The target is the DUF2283 domain-containing protein of Faecalibaculum rodentium.

Target sequence: MLSIKNPKIDYDSTYDVLYVRLNDSTNVYGDEEPDNLVFFRDLDTDEFVGITIMDYLHMLKTGDSRLSSVPANIDLSAINKSLNLRA

Starting minibinder, 90 residues: NLIDEVEAEVEGSPPKIVKLVRRLKRAPRFVEKYIDLAKKRPQMREDVLIIINGGILLAEKLIEKGVNPEKLEIIRQNLVDLKKEMEAVQ

Computed backbone of the complex, before any changes:
């Protein structure tokens, strides 16, 4: 099954969690490394399909270096703008 | 615990097998860390379920490859039980 979709982006302001998904695939595994960054990848191809970031706004405001691990195809600046989040 | 035993037993196996076991090991760790949040927040519940399902598939793949099927079947069943528990939270 091949599917191309706009990213699904959601932010939980109560718990400070950013959720990003690039597709609806259920054939995926998750891996939290570094702490607070959960990468979702295709089980068969290892293709990046999404990320969940705990303590997102806190990390953004403190310049936490873990944010540099976010894949380049995730435009955090655009996401921040659309969510009215400021570093 | 059983996944640590399996990880030790695959030491020296082809890198692909070691990699799959290490990925599987991360699933119970993630569930333990985030299960309480998952009970409160639907999107975290979705993430936890995705990671549980991925762990089940990894265990099945390892069993198919002949990697310690007795221990991996127990690990797989524990993940299935966690899946049922998480689905019941709704």
């Amino acid at each position: 099954m091949l599917s191309i979709k706009n990213p699904k982006i959601d932010y939980d302001s109560t718990y400070d969690v950013l959720y990003v998904r690039l597709n609806d695939s259920t054939n995926v595994y998750g891996d939290e490394e570094p702490d607070n960054l959960v990468f979702f990848r295709d089980l068969d191809t290892d293709e990046f399909v999404g990320i969940t970031i705990m303590d997102y706004l806190h990390m953004l405001k403190t310049g936490d270096s873990r944010l540099s691990s976010v894949p380049a195809n995730i435009d955090l600046s655009a996401i921040n703008k659309s969510l009215n989040l400021r570093a | 615990n059983l996944i640590d035993e399996v990880e030790a037993e695959v030491e020296g196996s082809p890198p692909k097998i070691v990699k799959l076991v290490r990925r599987l090991k991360r699933a119970p760790r993630f569930v333990e860390k985030y299960i309480d949040l998952a009970k409160k927040r639907p999107q975290m519940r979705e993430d936890v379920l995705i990671i549980i399902n991925g762990g089940i598939l990894l265990a099945e793949k390892l069993i198919e490859k002949g990697v310690n099927p007795e221990k991996l079947e127990i690990i797989r069943q524990n993940l299935v039980d966690l899946k049922k528990e998480m689905e019941a939270v709704q």

All structures and effects on binding described here are computed, and none has been tested by experiment.

Q: Gly54, in the binder's third helix, only grazes the target's Val28 and Leu43. What does Gly54Pro do?

A: The predicted effect is negative, so the starting design stays. Proline makes no closer contact, while binder Leu57 loses target Leu43 and binder Lys61 loses its salt bridge to target Asp44. Lacking a backbone NH, proline probably distorts the helix.

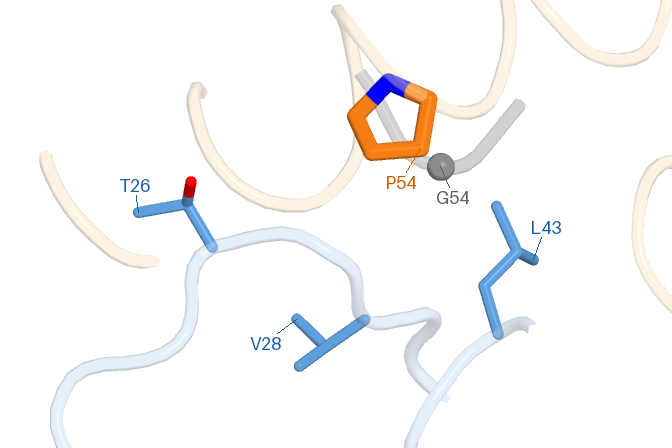
Gly54Pro, with the old residue in gray, the new one in orange and target Thr26, Val28 and Leu43 in blue. Each close-up shows one of several predicted models, with close polar atoms joined by dashes; the text goes by what most predictions agree on, which may be fewer bonds.

Q: In the binder's second helix, Phe30 rests against target Val38, and Leu37 against target Tyr15. How does Phe30Tyr + Leu37Asp fare?

A: Predicted binding is greatly reduced. Tyr30 still reaches Val38, but Asp37 leaves Tyr15, and binder Arg41 loses its salt bridge to target Asp12. Trading a hydrophobic contact for a charge is a likely cause, though neither substitution is tested alone.

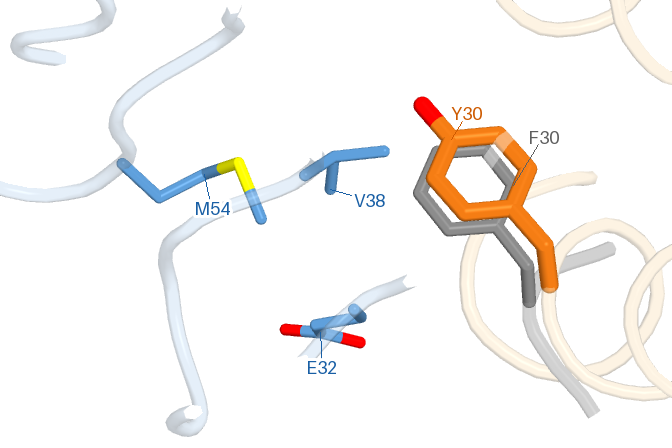
Phe30Tyr beside target Glu32, Val38 and Met54.

Q: Binder Arg23 bonds with target Tyr29 and Asp46, and binder Lys40 brushes target Tyr15. Binder Met44 lies against target Tyr19 and hydrogen-bonds to it through the backbone. What follows from Arg23Met + Lys40Ile + Met44Glu?

A: The variant underperforms badly in silico and cannot be placed reliably on the target. Burying a charge at position 44 may be costly, but there are no dependable contacts to check this against.

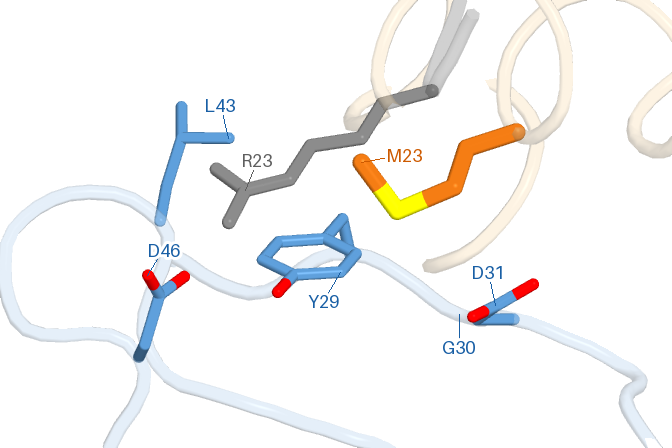
Arg23Met with target Tyr29, Asp31, Leu43 and Asp46.

Q: Arg41, in a binder loop, forms a salt bridge with target Asp12 and leans on target Tyr15. What happens with Arg41Pro?

A: This is expected to be a weaker binder. Proline keeps the Tyr15 contact but cannot pair with Asp12. The missing charge, a more constrained loop or both could be responsible.

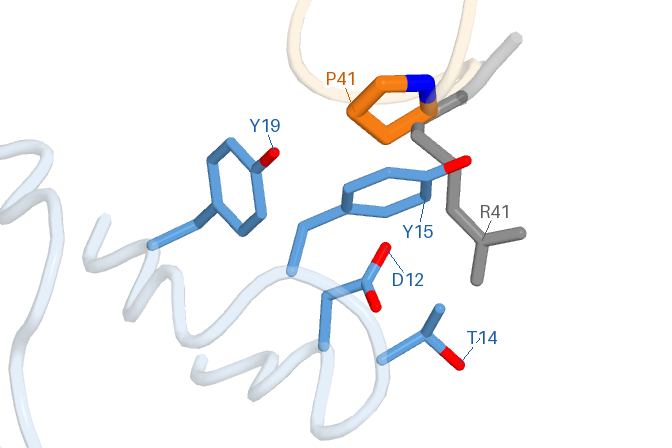
Arg41Pro near target Asp12, Thr14, Tyr15 and Tyr19.

Q: Binder Tyr34 hydrogen-bonds to target Glu32 and touches target Met54, while binder Phe30 and Met44 meet target Val38 and Tyr19. What about Phe30Tyr + Tyr34Met + Met44Ile?

A: The predicted effect is strongly negative. Tyr30 and Met34 both reach Met54, but the bond to Glu32 disappears and Ile44 hardly meets Tyr19. Branched isoleucine may fit less well than flexible methionine, although the other substitutions could share the blame.

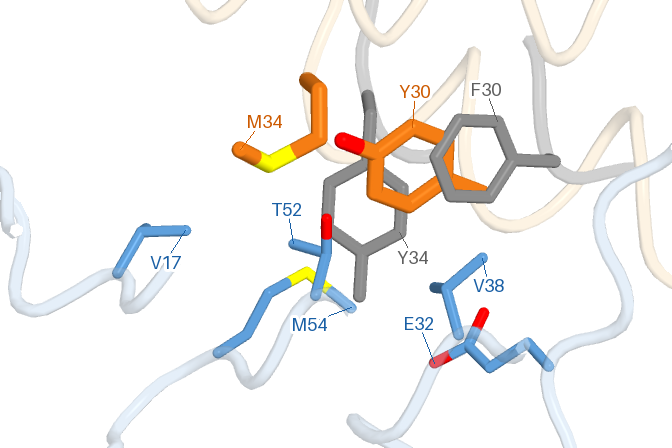
Phe30Tyr and Tyr34Met with target Glu32, Val38 and Met54.

Q: Binder Ile17 has no lasting target contact, Tyr34 meets target Glu32 and Met54, and binder Ile50 sits against target Phe40. Where does Ile17Val + Tyr34His + Ile50Glu lead?

A: Predicted binding is about unchanged, and the starting design remains the best design so far. His34 preserves the bond to Glu32 and the contact with Met54. Glu50 keeps Phe40, reaches target Val28 and forms a salt bridge with target Arg21, which may be why a charge is tolerated here.

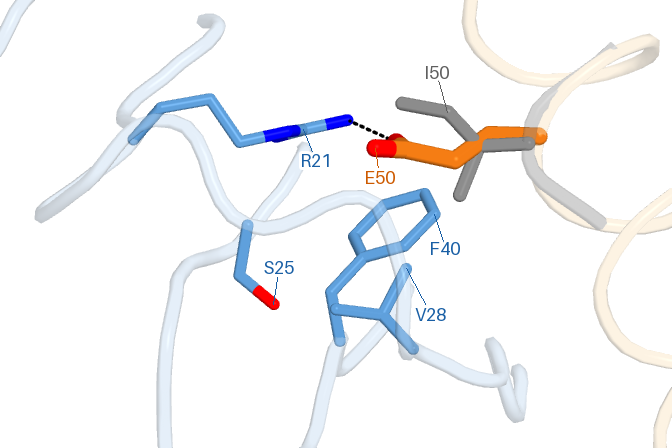
Ile50Glu among target Arg21, Ser25, Val28 and Phe40.

Q: Binder Asp47 pairs with target Arg21, hydrogen-bonds to target Thr52 and touches target Tyr19 and Phe40. Binder Lys33 pairs with target Glu32, and binder Ile51 covers target Gly30 and Phe40. What does Lys33Phe + Asp47Ser + Ile51Leu bring?

A: A much weaker binder is expected. Leu51 keeps the isoleucine's contacts, but Phe33 has no steady partner and Ser47 retains only Phe40. The lost polar interactions are the likeliest explanation.

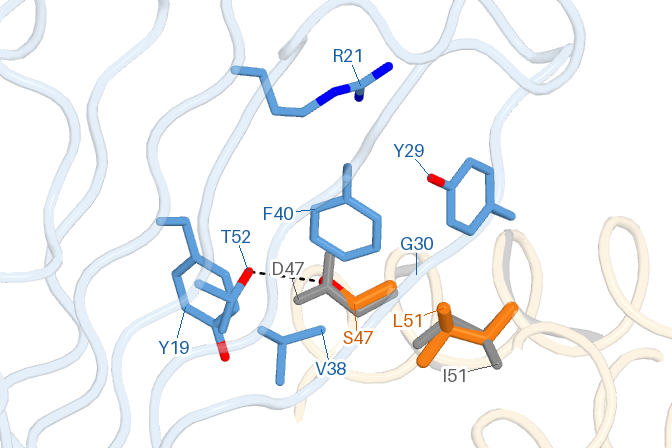
Asp47Ser and Ile51Leu with target Tyr19, Arg21, Gly30, Phe40 and Thr52.

Q: Binder Lys16 makes no regular contact with the target, and binder Leu57 touches target Leu43. How does Lys16Glu + Leu57Ile compare?

A: It outperforms the starting design in silico and becomes the best design so far. Glu16 still has no partner and Ile57 still touches Leu43, so the contacts do not explain the gain.

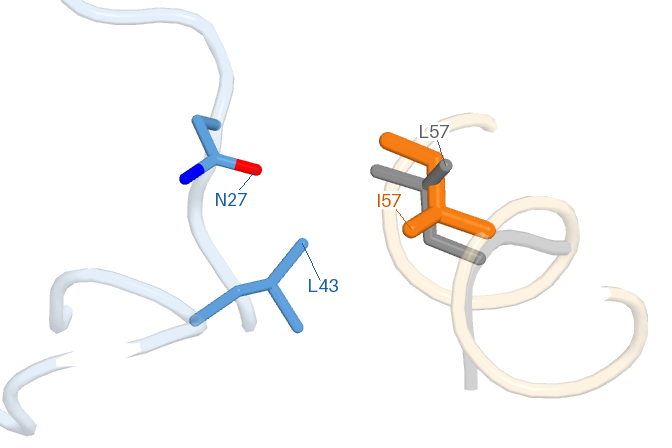
Leu57Ile beside target Asn27 and Leu43.

Q: Binder Arg23 meets target Tyr29 and Asp46, binder Tyr34 meets target Glu32 and Met54, and binder Ile51 meets target Gly30 and Phe40. What is the effect of Arg23Met + Tyr34Gln + Ile51Thr?

A: Predicted binding is reduced. Met23 keeps Tyr29 and Gln34 keeps Met54, but the links to Asp46 and Glu32 go, and the smaller Thr51 only skims its neighbors. These losses apparently outweigh a new salt bridge from binder Arg29 to target Glu33.

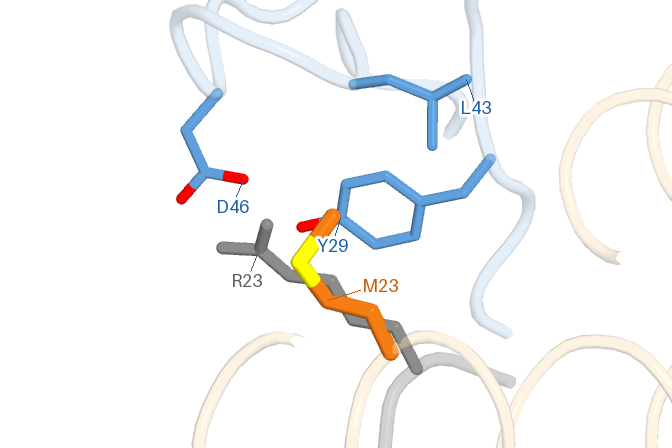
Arg23Met near target Tyr29, Leu43 and Asp46.

Q: Binder Gly54 still makes only glancing contact with target Val28 and Leu43. What does Gly54His do?

A: The predicted effect is positive, and His54 is carried forward. Its ring lies against target Tyr29, plausibly filling space that glycine leaves empty without proline's strain on the helix. Other contacts shift too: binder Arg41 gains a hydrogen bond to target Thr14, binder Phe30 reaches target Glu32 as binder Tyr34 leaves it, and binder Arg23 parts from target Asp46.

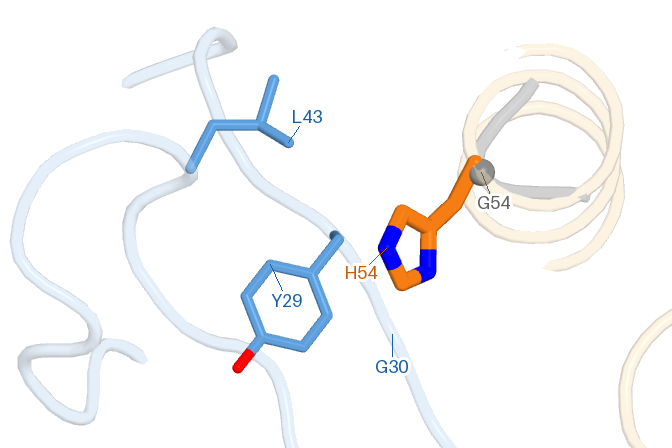
Gly54His with target Tyr29, Gly30 and Leu43, the old binder overlaid on the new pose.

Q: Binder Leu37 and Arg41 both touch target Tyr15, and Arg41 also bonds with target Asp12 and Thr14. Binder Met44 now nestles among target Val17, Tyr19 and Met54. How does Leu37Gln + Arg41Pro + Met44Ile fare?

A: Predicted binding falls sharply. Gln37 leaves Tyr15, Pro41 holds only Tyr15, and Ile44 loses Tyr19. Binder Gln43 also lets go of target Asp10, suggesting that the substitutions together loosen this whole region.

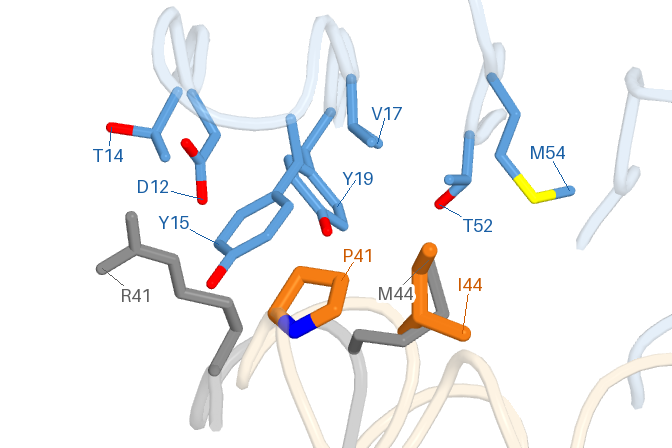
Met44Ile and Arg41Pro with target Asp12, Tyr15, Val17, Tyr19 and Met54.

Q: Binder Tyr34 now rests only on target Met54, and binder Lys40 just brushes target Tyr15. What comes of Tyr34His + Lys40Asn?

A: The pair underperforms in silico. Both positions keep their contacts, but binder Arg41 loses its bond to target Thr14 and its close fit against target Asp12. The cost may be indirect, and because His34 is tolerated in an earlier combination, it cannot be pinned on histidine alone.

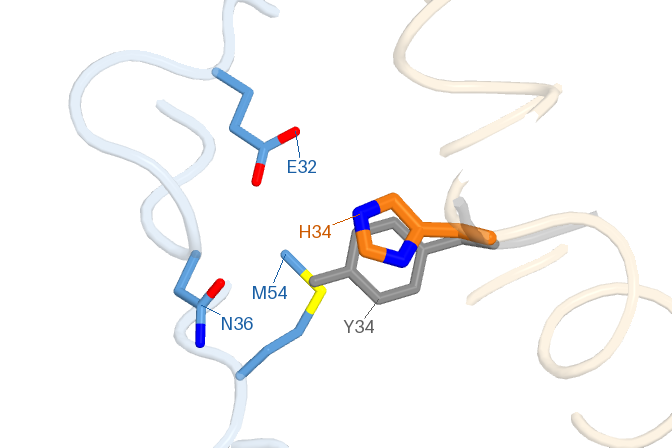
Tyr34His beside target Glu32, Asn36 and Met54.

Q: Binder Arg26 pairs with target Asp31, and binder Lys33 with target Glu32 and Asp35. Binder Ile50 contacts target Val28, Tyr29 and Phe40. What happens with Arg26Tyr + Lys33His + Ile50Lys?

A: The predicted effect is severely negative, and no trustworthy bound arrangement emerges. Removing positive charges opposite an acidic stretch probably hurts. Lys50 might also be repelled by target Arg21, with which glutamate at that position can pair.

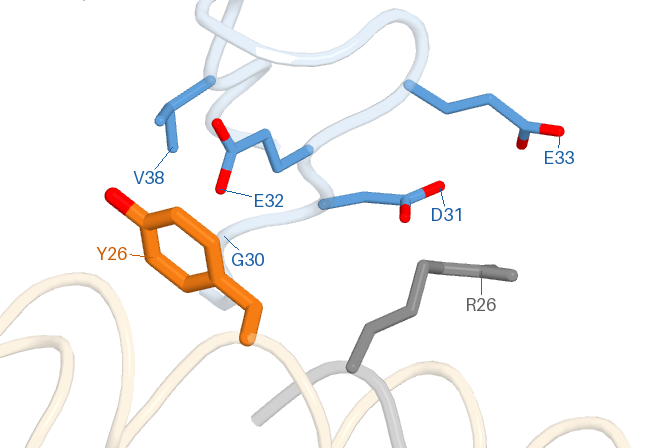
Arg26Tyr near target Asp31, Glu32, Glu33 and Val38.

Q: Binder Lys19 and Pro28 have no steady target partners at this stage. Binder Gln43 hydrogen-bonds to target Asp10 and touches target Tyr19. What about Lys19Arg + Pro28Met + Gln43Lys?

A: Predicted binding is improved, making this the best design so far. Lys43 keeps both neighbors and forms a salt bridge with Asp10, although binder Arg41 loses its bond to target Thr14. The new charge pair is a plausible reason, but Arg19 and Met28, which make no steady target contact, could help through the binder's own structure.

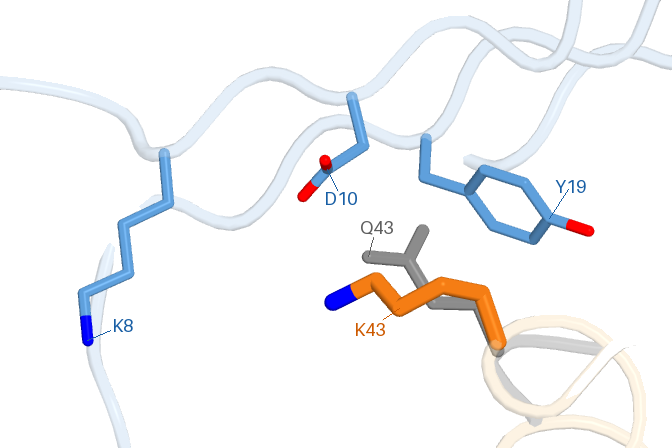
Gln43Lys with target Lys8, Asp10 and Tyr19.

Q: Binder Asp47 bonds with target Arg21 and Thr52, while binder Ile50 lies on target Val28, Tyr29 and Phe40. Where does Asp47Phe + Ile50Tyr lead?

A: This is expected to be a far weaker binder, with no reliable position on the target. Phenylalanine cannot make the aspartate's polar bonds, and the larger rings may crowd the interface. Both trials that replace Asp47 end in large predicted losses, though neither isolates it.

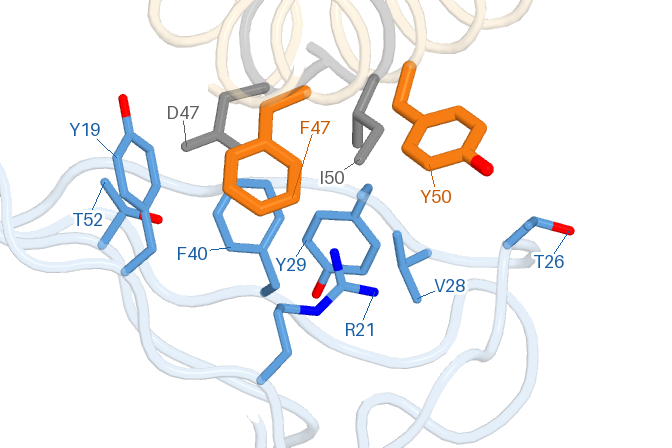
Asp47Phe and Ile50Tyr among target Tyr19, Arg21, Val28, Phe40 and Thr52.

Q: Binder Met44 contacts target Val17, Tyr19 and Met54, with its backbone bonded to Tyr19. What does Met44Pro do on its own?

A: Predicted binding is reduced. Proline still touches Tyr19 but gives up the hydrogen bond, Val17 and Met54. Its short ring probably cannot span the patch that methionine covers.

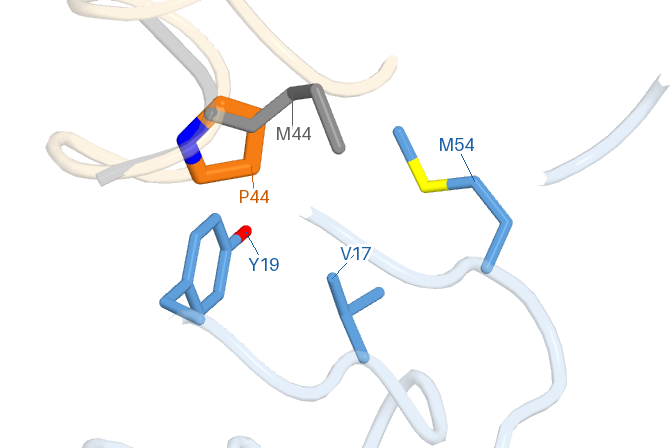
Met44Pro beside target Val17, Tyr19 and Met54.

Q: Starting again from binder Met44 among those same target residues, how does Met44Arg compare?

A: It underperforms by a wide margin in silico, and its placement on the target is uncertain. Arginine is long and flexible but charged, which likely suits this hydrophobic patch poorly. Taken with proline, it suggests that the position needs both reach and nonpolar character.

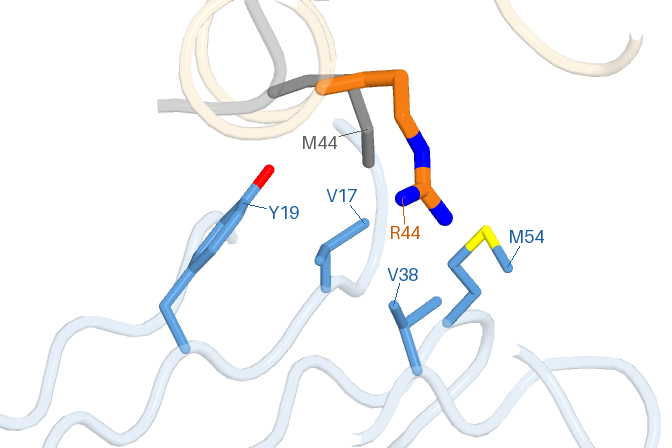
Met44Arg with target Val17, Tyr19, Val38 and Met54.

Q: Binder Arg23 now only grazes target Tyr29 and Asp31, and binder Lys40 grazes target Tyr15. Binder Arg41 pairs with target Asp12 and leans on Tyr15. What is the effect of Arg23Lys + Lys40Gly + Arg41Met?

A: Predicted binding is essentially unchanged, and the substitutions are not kept. Lys23 remains peripheral, Gly40 has no steady contact, and binder Met44 loses its close fit against target Tyr19. Met41 keeps Tyr15 without the salt bridge, hinting that the bridge is dispensable here and that proline's earlier cost owes something to its backbone.

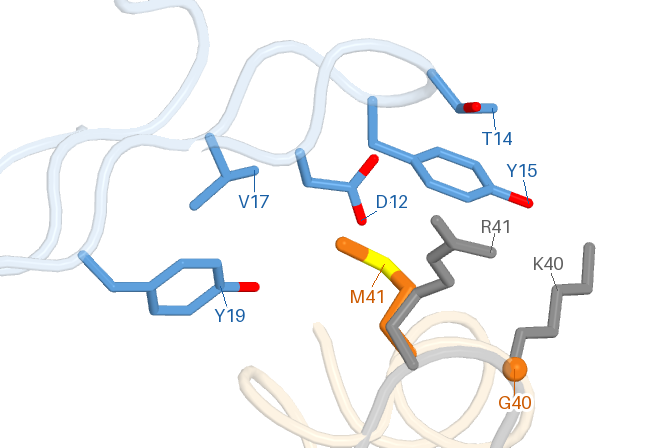
Arg41Met and Lys40Gly near target Asp12, Thr14 and Tyr15.

The best design overall carries Lys16Glu + Lys19Arg + Pro28Met + Gln43Lys + Gly54His + Leu57Ile and is predicted to bind far better than the starting design.

Final sequence: NLIDEVEAEVEGSPPEIVRLVRRLKRAMRFVEKYIDLAKKRPKMREDVLIIINHGIILAEKLIEKGVNPEKLEIIRQNLVDLKKEMEAVQ

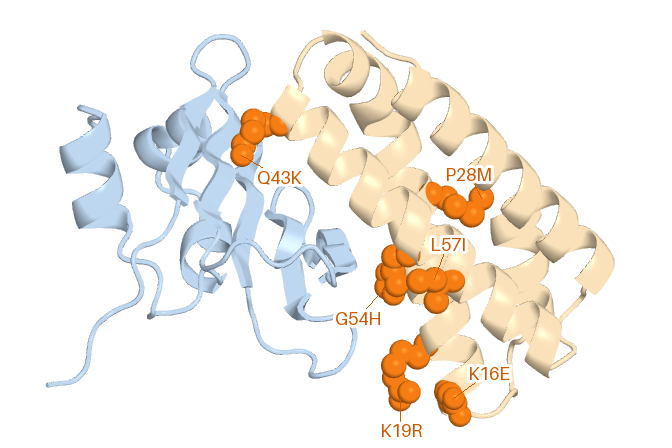
The whole final complex, with the target in pale blue, the binder in pale orange and the side chains that differ from the start as orange spheres.

The predictions favor a binder whose second and third helices cover the target's strands with nonpolar side chains. The clearest preference is for a long, flexible, uncharged residue at position 44, where methionine meets target Val17, Tyr19 and Met54. Histidine at position 54, against target Tyr29, is the only substitution predicted to help in a trial of its own. Binder Phe30, Tyr34, Leu37, Ile50 and Ile51 complete this surface, though the evidence for them comes from combined substitutions.

The predictions also favor complementary charges: aspartate at binder position 47 for target Arg21 and Thr52, and positive side chains at positions 26, 33 and 43 for target Asp31, Glu32 with Asp35, and Asp10, respectively. There is some latitude, since methionine at 41 and glutamate at 50 are each tolerated in combination.

They argue against proline at binder positions 41, 44 and 54, and against arginine at 44. With less certainty about individual causes, they also disfavor glutamate or isoleucine at 44, polar replacements for Leu37 or Ile51, lysine or tyrosine at 50, and removing the charges at 26, 33 and 47.